The starting design is a 68-residue minibinder with three helices, modelled against dynactin subunit 5 from Agaricomycotina.

Target sequence: MEPPIFYSKAEFIETDTGNKVSRRATIAGPQNIILGGKTIISSGAIIRGDLRRTGPGHAVVISLGRYCLVGEGCVMRPPYKTYRGNFNYYPMKIGEHVHIGTNTVVEAATIGNHVEIGKNCVIGKFTIIKDCAKIADNTIIPPNTVIPALSLFAGSPGRFIEDLPESTQEIVEAQTKQYYTRFQPLDR

Starting binder sequence: QENGLSPEALKKEYEQMQKTFKEENEIFANPEKQKEYGFMITPEEFQEYVEEEKAMRKGYREELKALQ

A model of the two together, with the target as the first chain:
């Protein structure tokens, strides 16, 4: 049994679907952000949902599934590209059961389900991280990289280290659910 | 407004992004690292990266000025 992870109840906003968002996180453009429920956004995280493609209407800019963790001080920014002289931002979609470690910068296009990303990483723009992949601490993933499912990447620049076991999905799902359960208010 | 973009938050973001630009540039400007990775970046792709990074730096400076 893992010990509780205490947080100040006054420091977090709780949604009807169980998301917990630190009041010290920066949430720009919240109308363009979807959280899938039971997802935790830590203190000092910066989520740039305001960086959308120009044009009329509403669009989801950043989405995270359920049971995710955006670690302290992370920067979540949509990827950007200039095409024929036109600069634009493009959406970032993240699946469920994804943990992103402290001070990591993410500019990915997509991240699948059951992905673990370490501390102090750079996930380059338009990276595609497939299901059950793991990125070790202090890893730099260059732009436009595809990270295969069930693979461990590490280094600067990040490179394939080894395949992960087929049980990774079950392990990560249990760990992310347990983390959410352990995340309890300190004050009553 | 409680969780809105503040000058302090934007400065922290820019500091993180400057480190990101540096790390990525060291990879893209270094053929030996590209070979170690097993990928190649074309001269056109590198030039696009350089121009995009320059635009991003300018954008941060403009955003910071507008929030002050």

Every structure here comes from a model, and every effect on binding is predicted by scoring those modelled interfaces, not measured.

The binder's opening loop lies against the target near I27. Helix 1 then runs across the target's strands, with binder E13 forming salt bridges to target R48 and R77, and binder Q16, T20 and E23 resting on target V105, V122 and I140 respectively. Helix 2 and the following loop cover target P142 and P157. Helix 3 returns alongside target Y80 and F87, with binder E52 paired to target K125 and binder E63 to target R48. Each mutant is made from the best design so far, called the template, and all replacements are in the binder.

If Q16E, E24R and E52D are tested together, the mutant is predicted to come out far behind the template. In the template, Q16 in helix 1 hydrogen-bonds to the backbone of target N103, E24 lies against target P143 near the like-charged E107, and E52 in helix 3 reaches target K125 and the backbone of T82. Arginine at 24 might seem a good answer to E107, but the mutant has no reliable placement on the target, so we cannot inspect its contacts or single out a cause.

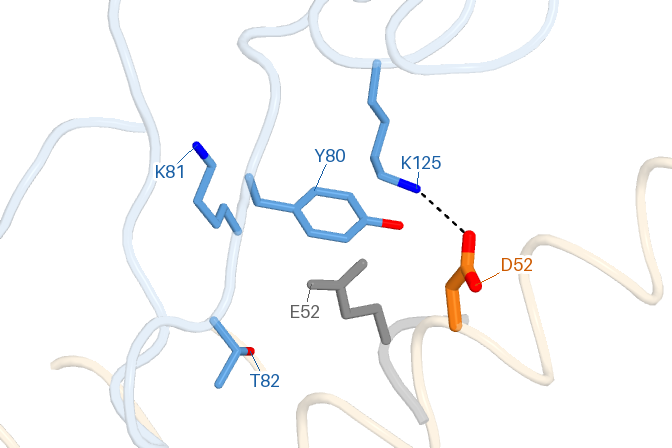
E52D beside target Y80, K81, T82 and K125, with the old side chain gray, the new one orange and the target's residues blue. Here and below, any dashes link polar atoms that lie close in one sampled model; a bond that most other predictions lack is treated as absent in the text.

The next mutant carries N3S, L5R, L10I and E52R. Toward the target, it is computed to be much the weaker binder, and the model cannot dock it with confidence. In the opening loop, N3 had hydrogen-bonded to the backbone of target S22 and A25, and L5 had leaned on target R48, which L10 only grazed. Arginines at 5 and 52 would put positive charge beside target R48 and K125. Repulsion is plausible, though neither replacement is tested alone.

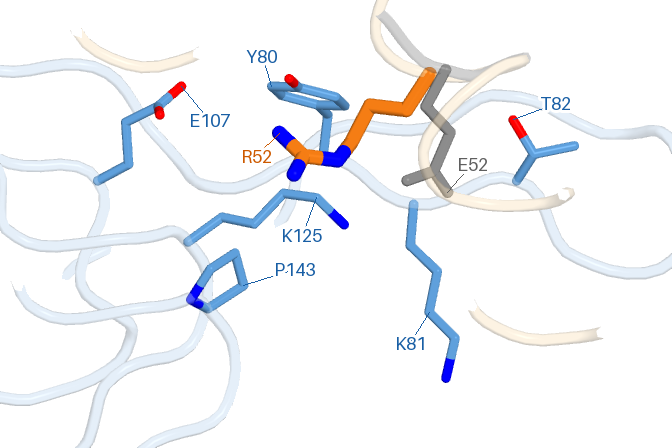
E52R laid onto the template's pose, near target Y80, K81, T82 and K125.

With K12R, E13F and E23D, all in helix 1, the prediction is a large regression from the template. Again no trustworthy pose emerges. K12 had only brushed target I46, and E23 had rested on I140, whereas E13 had been paired with R48 and R77. Phenylalanine cannot form those salt bridges, which makes E13F the natural suspect without proving the case.

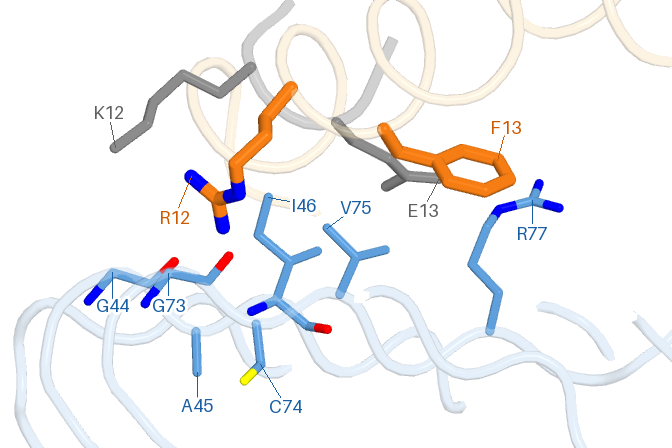
E13F and K12R laid onto the template's pose, near target I46, V75 and R77.

Should T20I, F39Y and Y49H be made, recognition of the target is expected to improve. In helix 1, T20 touched target V122, and I20 now reaches V105 as well, as suits a larger, nonpolar side chain between valines. In the loop after helix 2, Y39 keeps the ring against target P142 and gains a hydrogen bond to the backbone of P143. Position 49 makes no lasting contact either way. Elsewhere, binder A55 meets target F87, while helix 1 gives up some packing on I46, V75 and R77. The credit belongs to the set, and this mutant becomes the template.

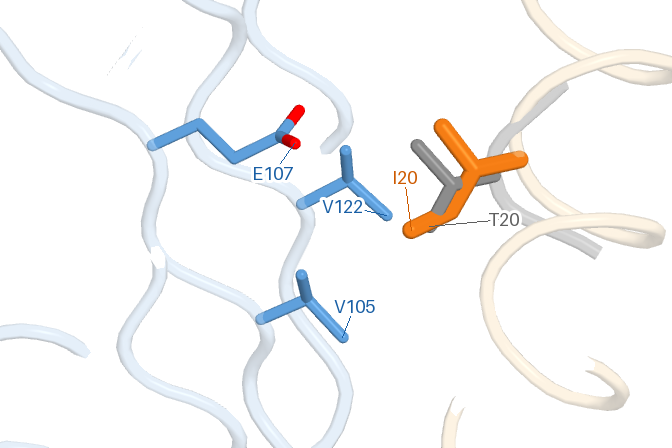
T20I among target V105, E107 and V122.

If E2M, E13Y, E51K and E52W are tested, the modelled result should fall far behind the template. E2 and E51 had no stable partners on the target, but E13 and E52 both made salt bridges, and aromatic rings remove those charges while adding bulk. That probably contributes, although without a credible pose it remains an inference.

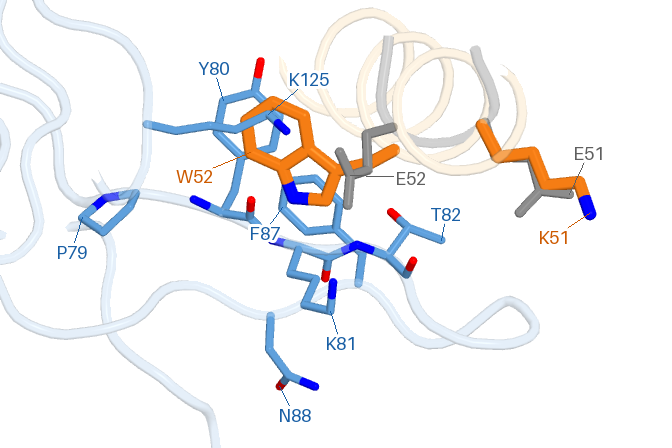
E52W and E51K laid onto the template's pose, near target Y80, K81, T82 and K125.

The Q34M mutant, built from the same template, is predicted to be neither appreciably stronger nor weaker. Q34 in helix 2 had no regular contact, while methionine settles on target P157, a reasonable nonpolar partner. Binder Y39 also reaches P157 and the backbone of G158, and binder I27 meets target I140. Added contacts do not always bring an advantage, and the template stays as it is.

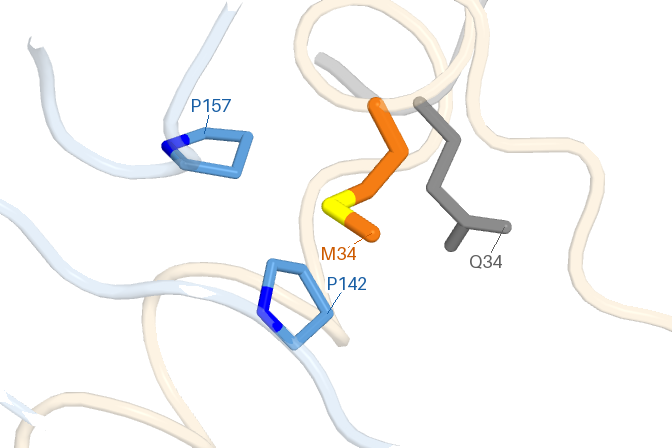
Q34M beside target P142 and P157.

For E63R alone, the computed outcome is a large step back from the template. E63 in helix 3 formed a salt bridge with target R48 despite sitting near the negative D50. Arginine could in principle pair with D50, yet it holds on to nothing, and binder A55 also leaves target F87. New packing by binder K12 and E23 does not compensate. Since this replacement stands alone, we can reasonably infer that matching R48 matters more than relieving the repulsion from D50.

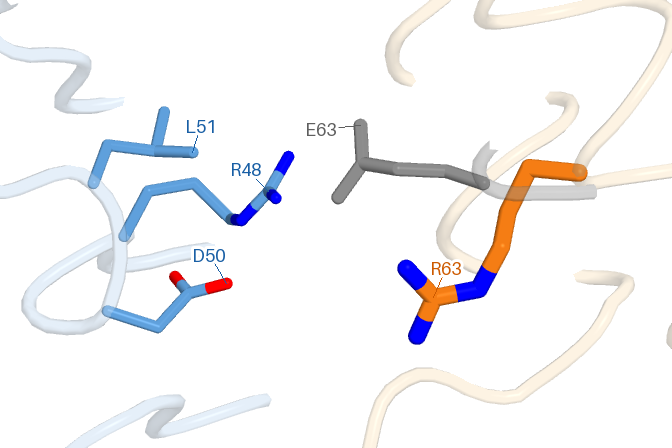
E63R near target R48, D50 and L51.

Should F21I, E23Y and E52D be made, predicted recognition continues essentially unaltered. In helix 1, I21 loses the faint touch of F21 on target Y80, while Y23, replacing a glutamate with no steady partner in this template, lies on target I140 and hydrogen-bonds to the backbone of S156. D52 retains the links to target K125 and the T82 backbone, and adds a hydrogen bond to the T82 side chain. Against these gains, binder I27 leaves target P157 and binder M56 leaves F87. Nothing is carried forward, but aspartate evidently can fit at 52, which shifts suspicion in the first mutant toward Q16E or E24R.

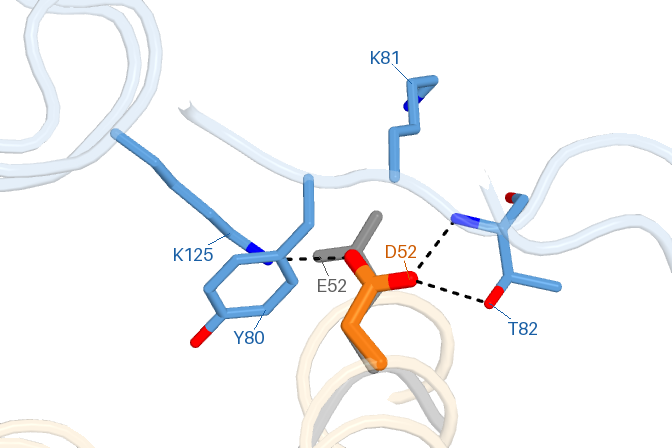
E52D with target Y80, K81, T82 and K125.

If M56I is tested, it is expected to come out about level with the template. This helix 3 position sits against target Y80 and F87 with either side chain, and binder E13 regains target I46. The aromatic patch seems to accept a branched hydrophobic residue as readily as a flexible one. The template keeps methionine.

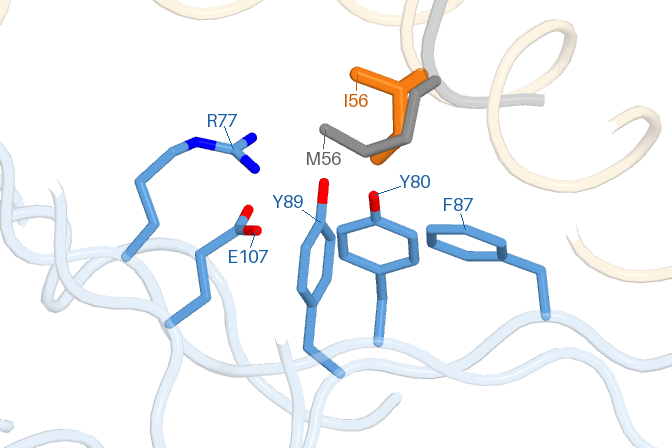
M56I near target Y80, F87 and Y89.

Another mutant combines Y39F, E52D and M56I. Its modelled binding is about as strong as the template's. F39 stays on target P142 but, lacking the hydroxyl, loses the hydrogen bond to the P143 backbone. D52 again adds a bond to target T82, and I56 extends to Y89. Gains and losses may cancel, or each may be small. The template is unchanged.

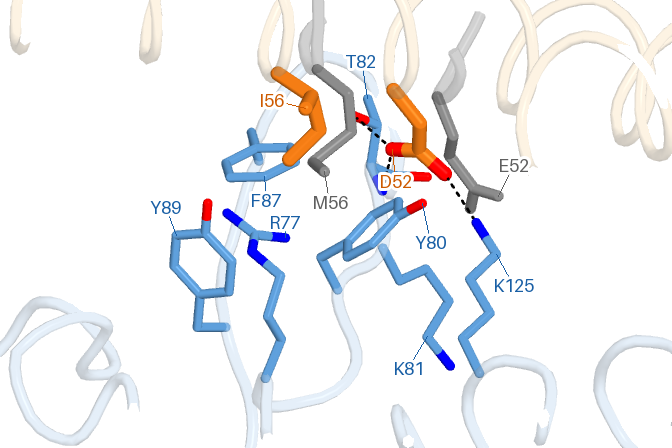
E52D and M56I with target Y80, K81, T82, F87, Y89 and K125.

With Q34M, E52D, E53Q and G59A, the prediction is an improvement on the template. M34 reaches target P142 and P157, which glutamine did not, and D52 adds the T82 side-chain bond while keeping its salt bridge to K125. In helix 3, position 53 stays clear of the target, and A59 just brushes F87 and Y89, which glycine did not reach. Binder E23 and I27 gain target I140 and binder Y39 gains T145, though E13 packs less closely on R77. Q34M and E52D have each appeared without benefit, so the gain may come from the combination or from alanine steadying a helix better than glycine. All four replacements enter the template.

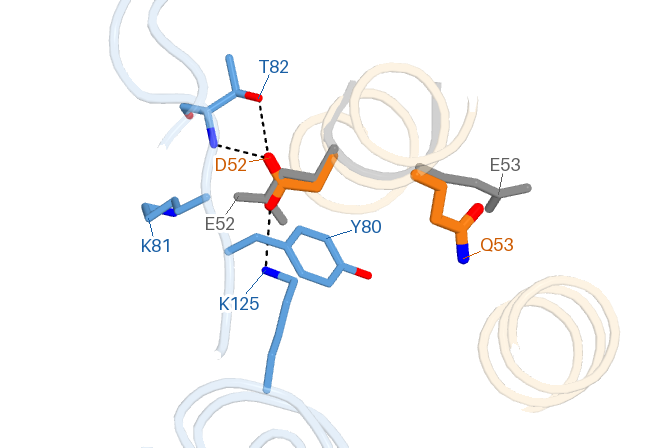
E52D and E53Q near target Y80, K81, T82 and K125.

Should M40D be made, recognition is predicted to improve. Neither methionine nor aspartate at this loop position has a persistent contact with the target. Indeed, binder I27 loses target I140, and binder K33 lets go of S156 and P157. The contacts do not explain the gain, but this mutant becomes the template.

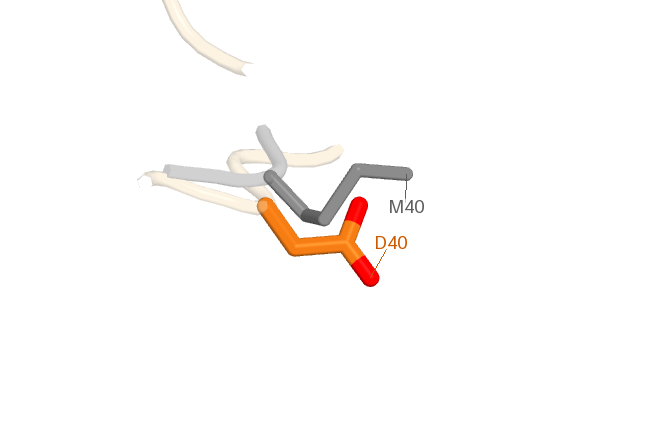
M40D, with no target residue close enough to be drawn.

If E23D, F28L, Y37F and D52L are tested, the computed result falls far behind the template. The binder adopts a different pose. Positions 23 and 37 leave target I140 and P157 for H58, and L28 loses the hold that F28 had on P142 and P143. L52, unable to make aspartate's polar bonds to target T82 and K125, ends up on I33 and L35. Weakening both the proline contacts and the charged anchor may be what releases the original pose.

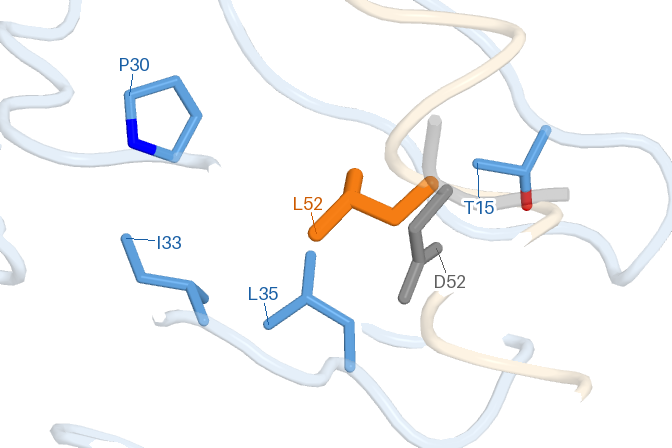
D52L, with the old binder laid onto the new pose, near target T15, P30, I33 and L35.

The Q16H mutant is built from the same template and is predicted to be the weaker binder. Q16 rested on target V105, whereas histidine only skims V105 and N103. Binder A9 and E23 also lose target T26 and I140. A rigid ring probably fits here less well than flexible glutamine, unsettling helix 1 along its length.

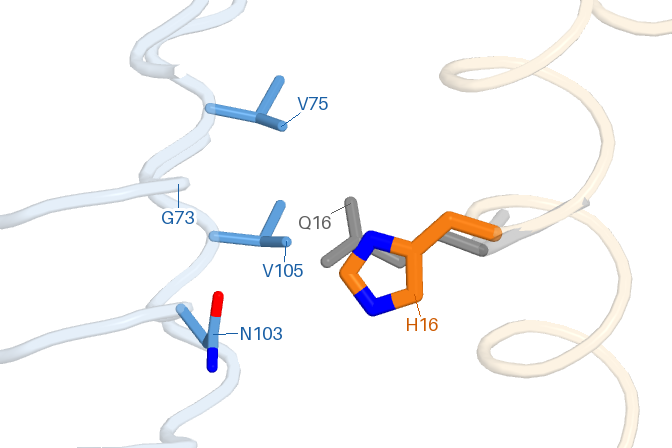
Q16H near target G73, V75, N103 and V105.

For E2I, A9Q, L10Y and D52Y, the prediction is a large regression, with no dependable pose. E2 had no steady partner and L10 scarcely met target R48, but the small A9 sat against T26, where glutamine might crowd. Tyrosine at 52 forfeits the salt bridge to target K125. Every mutant lacking an acid there fares badly, although each carries other replacements too.

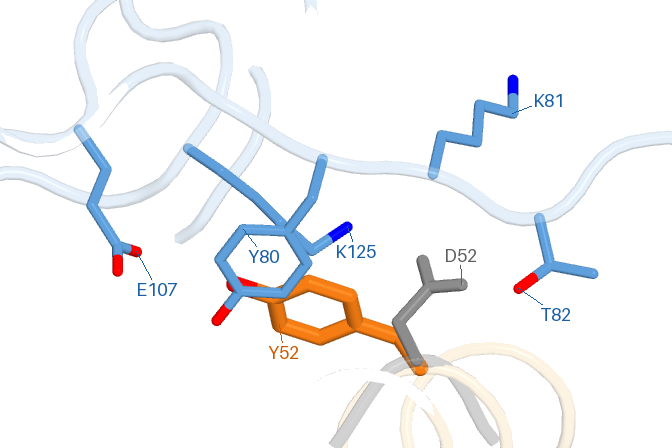
D52Y laid onto the template's pose, near target Y80, K81, T82 and K125.

The best design overall is the template established by M40D, which also carries T20I, Q34M, F39Y, Y49H, E52D, E53Q and G59A. It is predicted to bind far better than the starting design, with a confidently modelled interface.

Final binder sequence: QENGLSPEALKKEYEQMQKIFKEENEIFANPEKMKEYGYDITPEEFQEHVEDQKAMRKAYREELKALQ

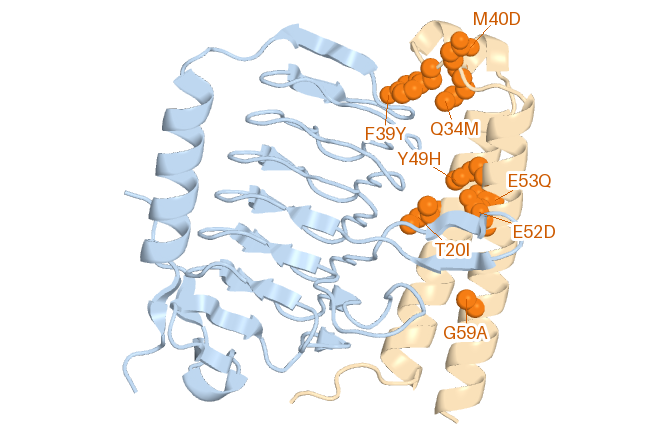
The whole final complex, with the target pale blue, the binder pale orange and the side chains that differ from the start as orange spheres.

For this target, the predictions favor acidic anchors with nonpolar packing between them. The anchors are binder E13 against target R48 and R77, E63 against R48, and aspartate or glutamate at 52 against K125 and T82. The favored packing puts isoleucine at 20 on target V105 and V122, methionine or isoleucine at 56 on Y80 and F87, and binder I27, F28, M34, Y37 and Y39 over the surface formed by P142, P143 and P157. Glutamine is preferred to histidine at 16, and aspartate to methionine at 40, the latter for reasons unseen. The predictions argue most directly against reversing the charge at 63 and, from combined replacements only, against aromatic residues at 13 or basic, aromatic or aliphatic ones at 52.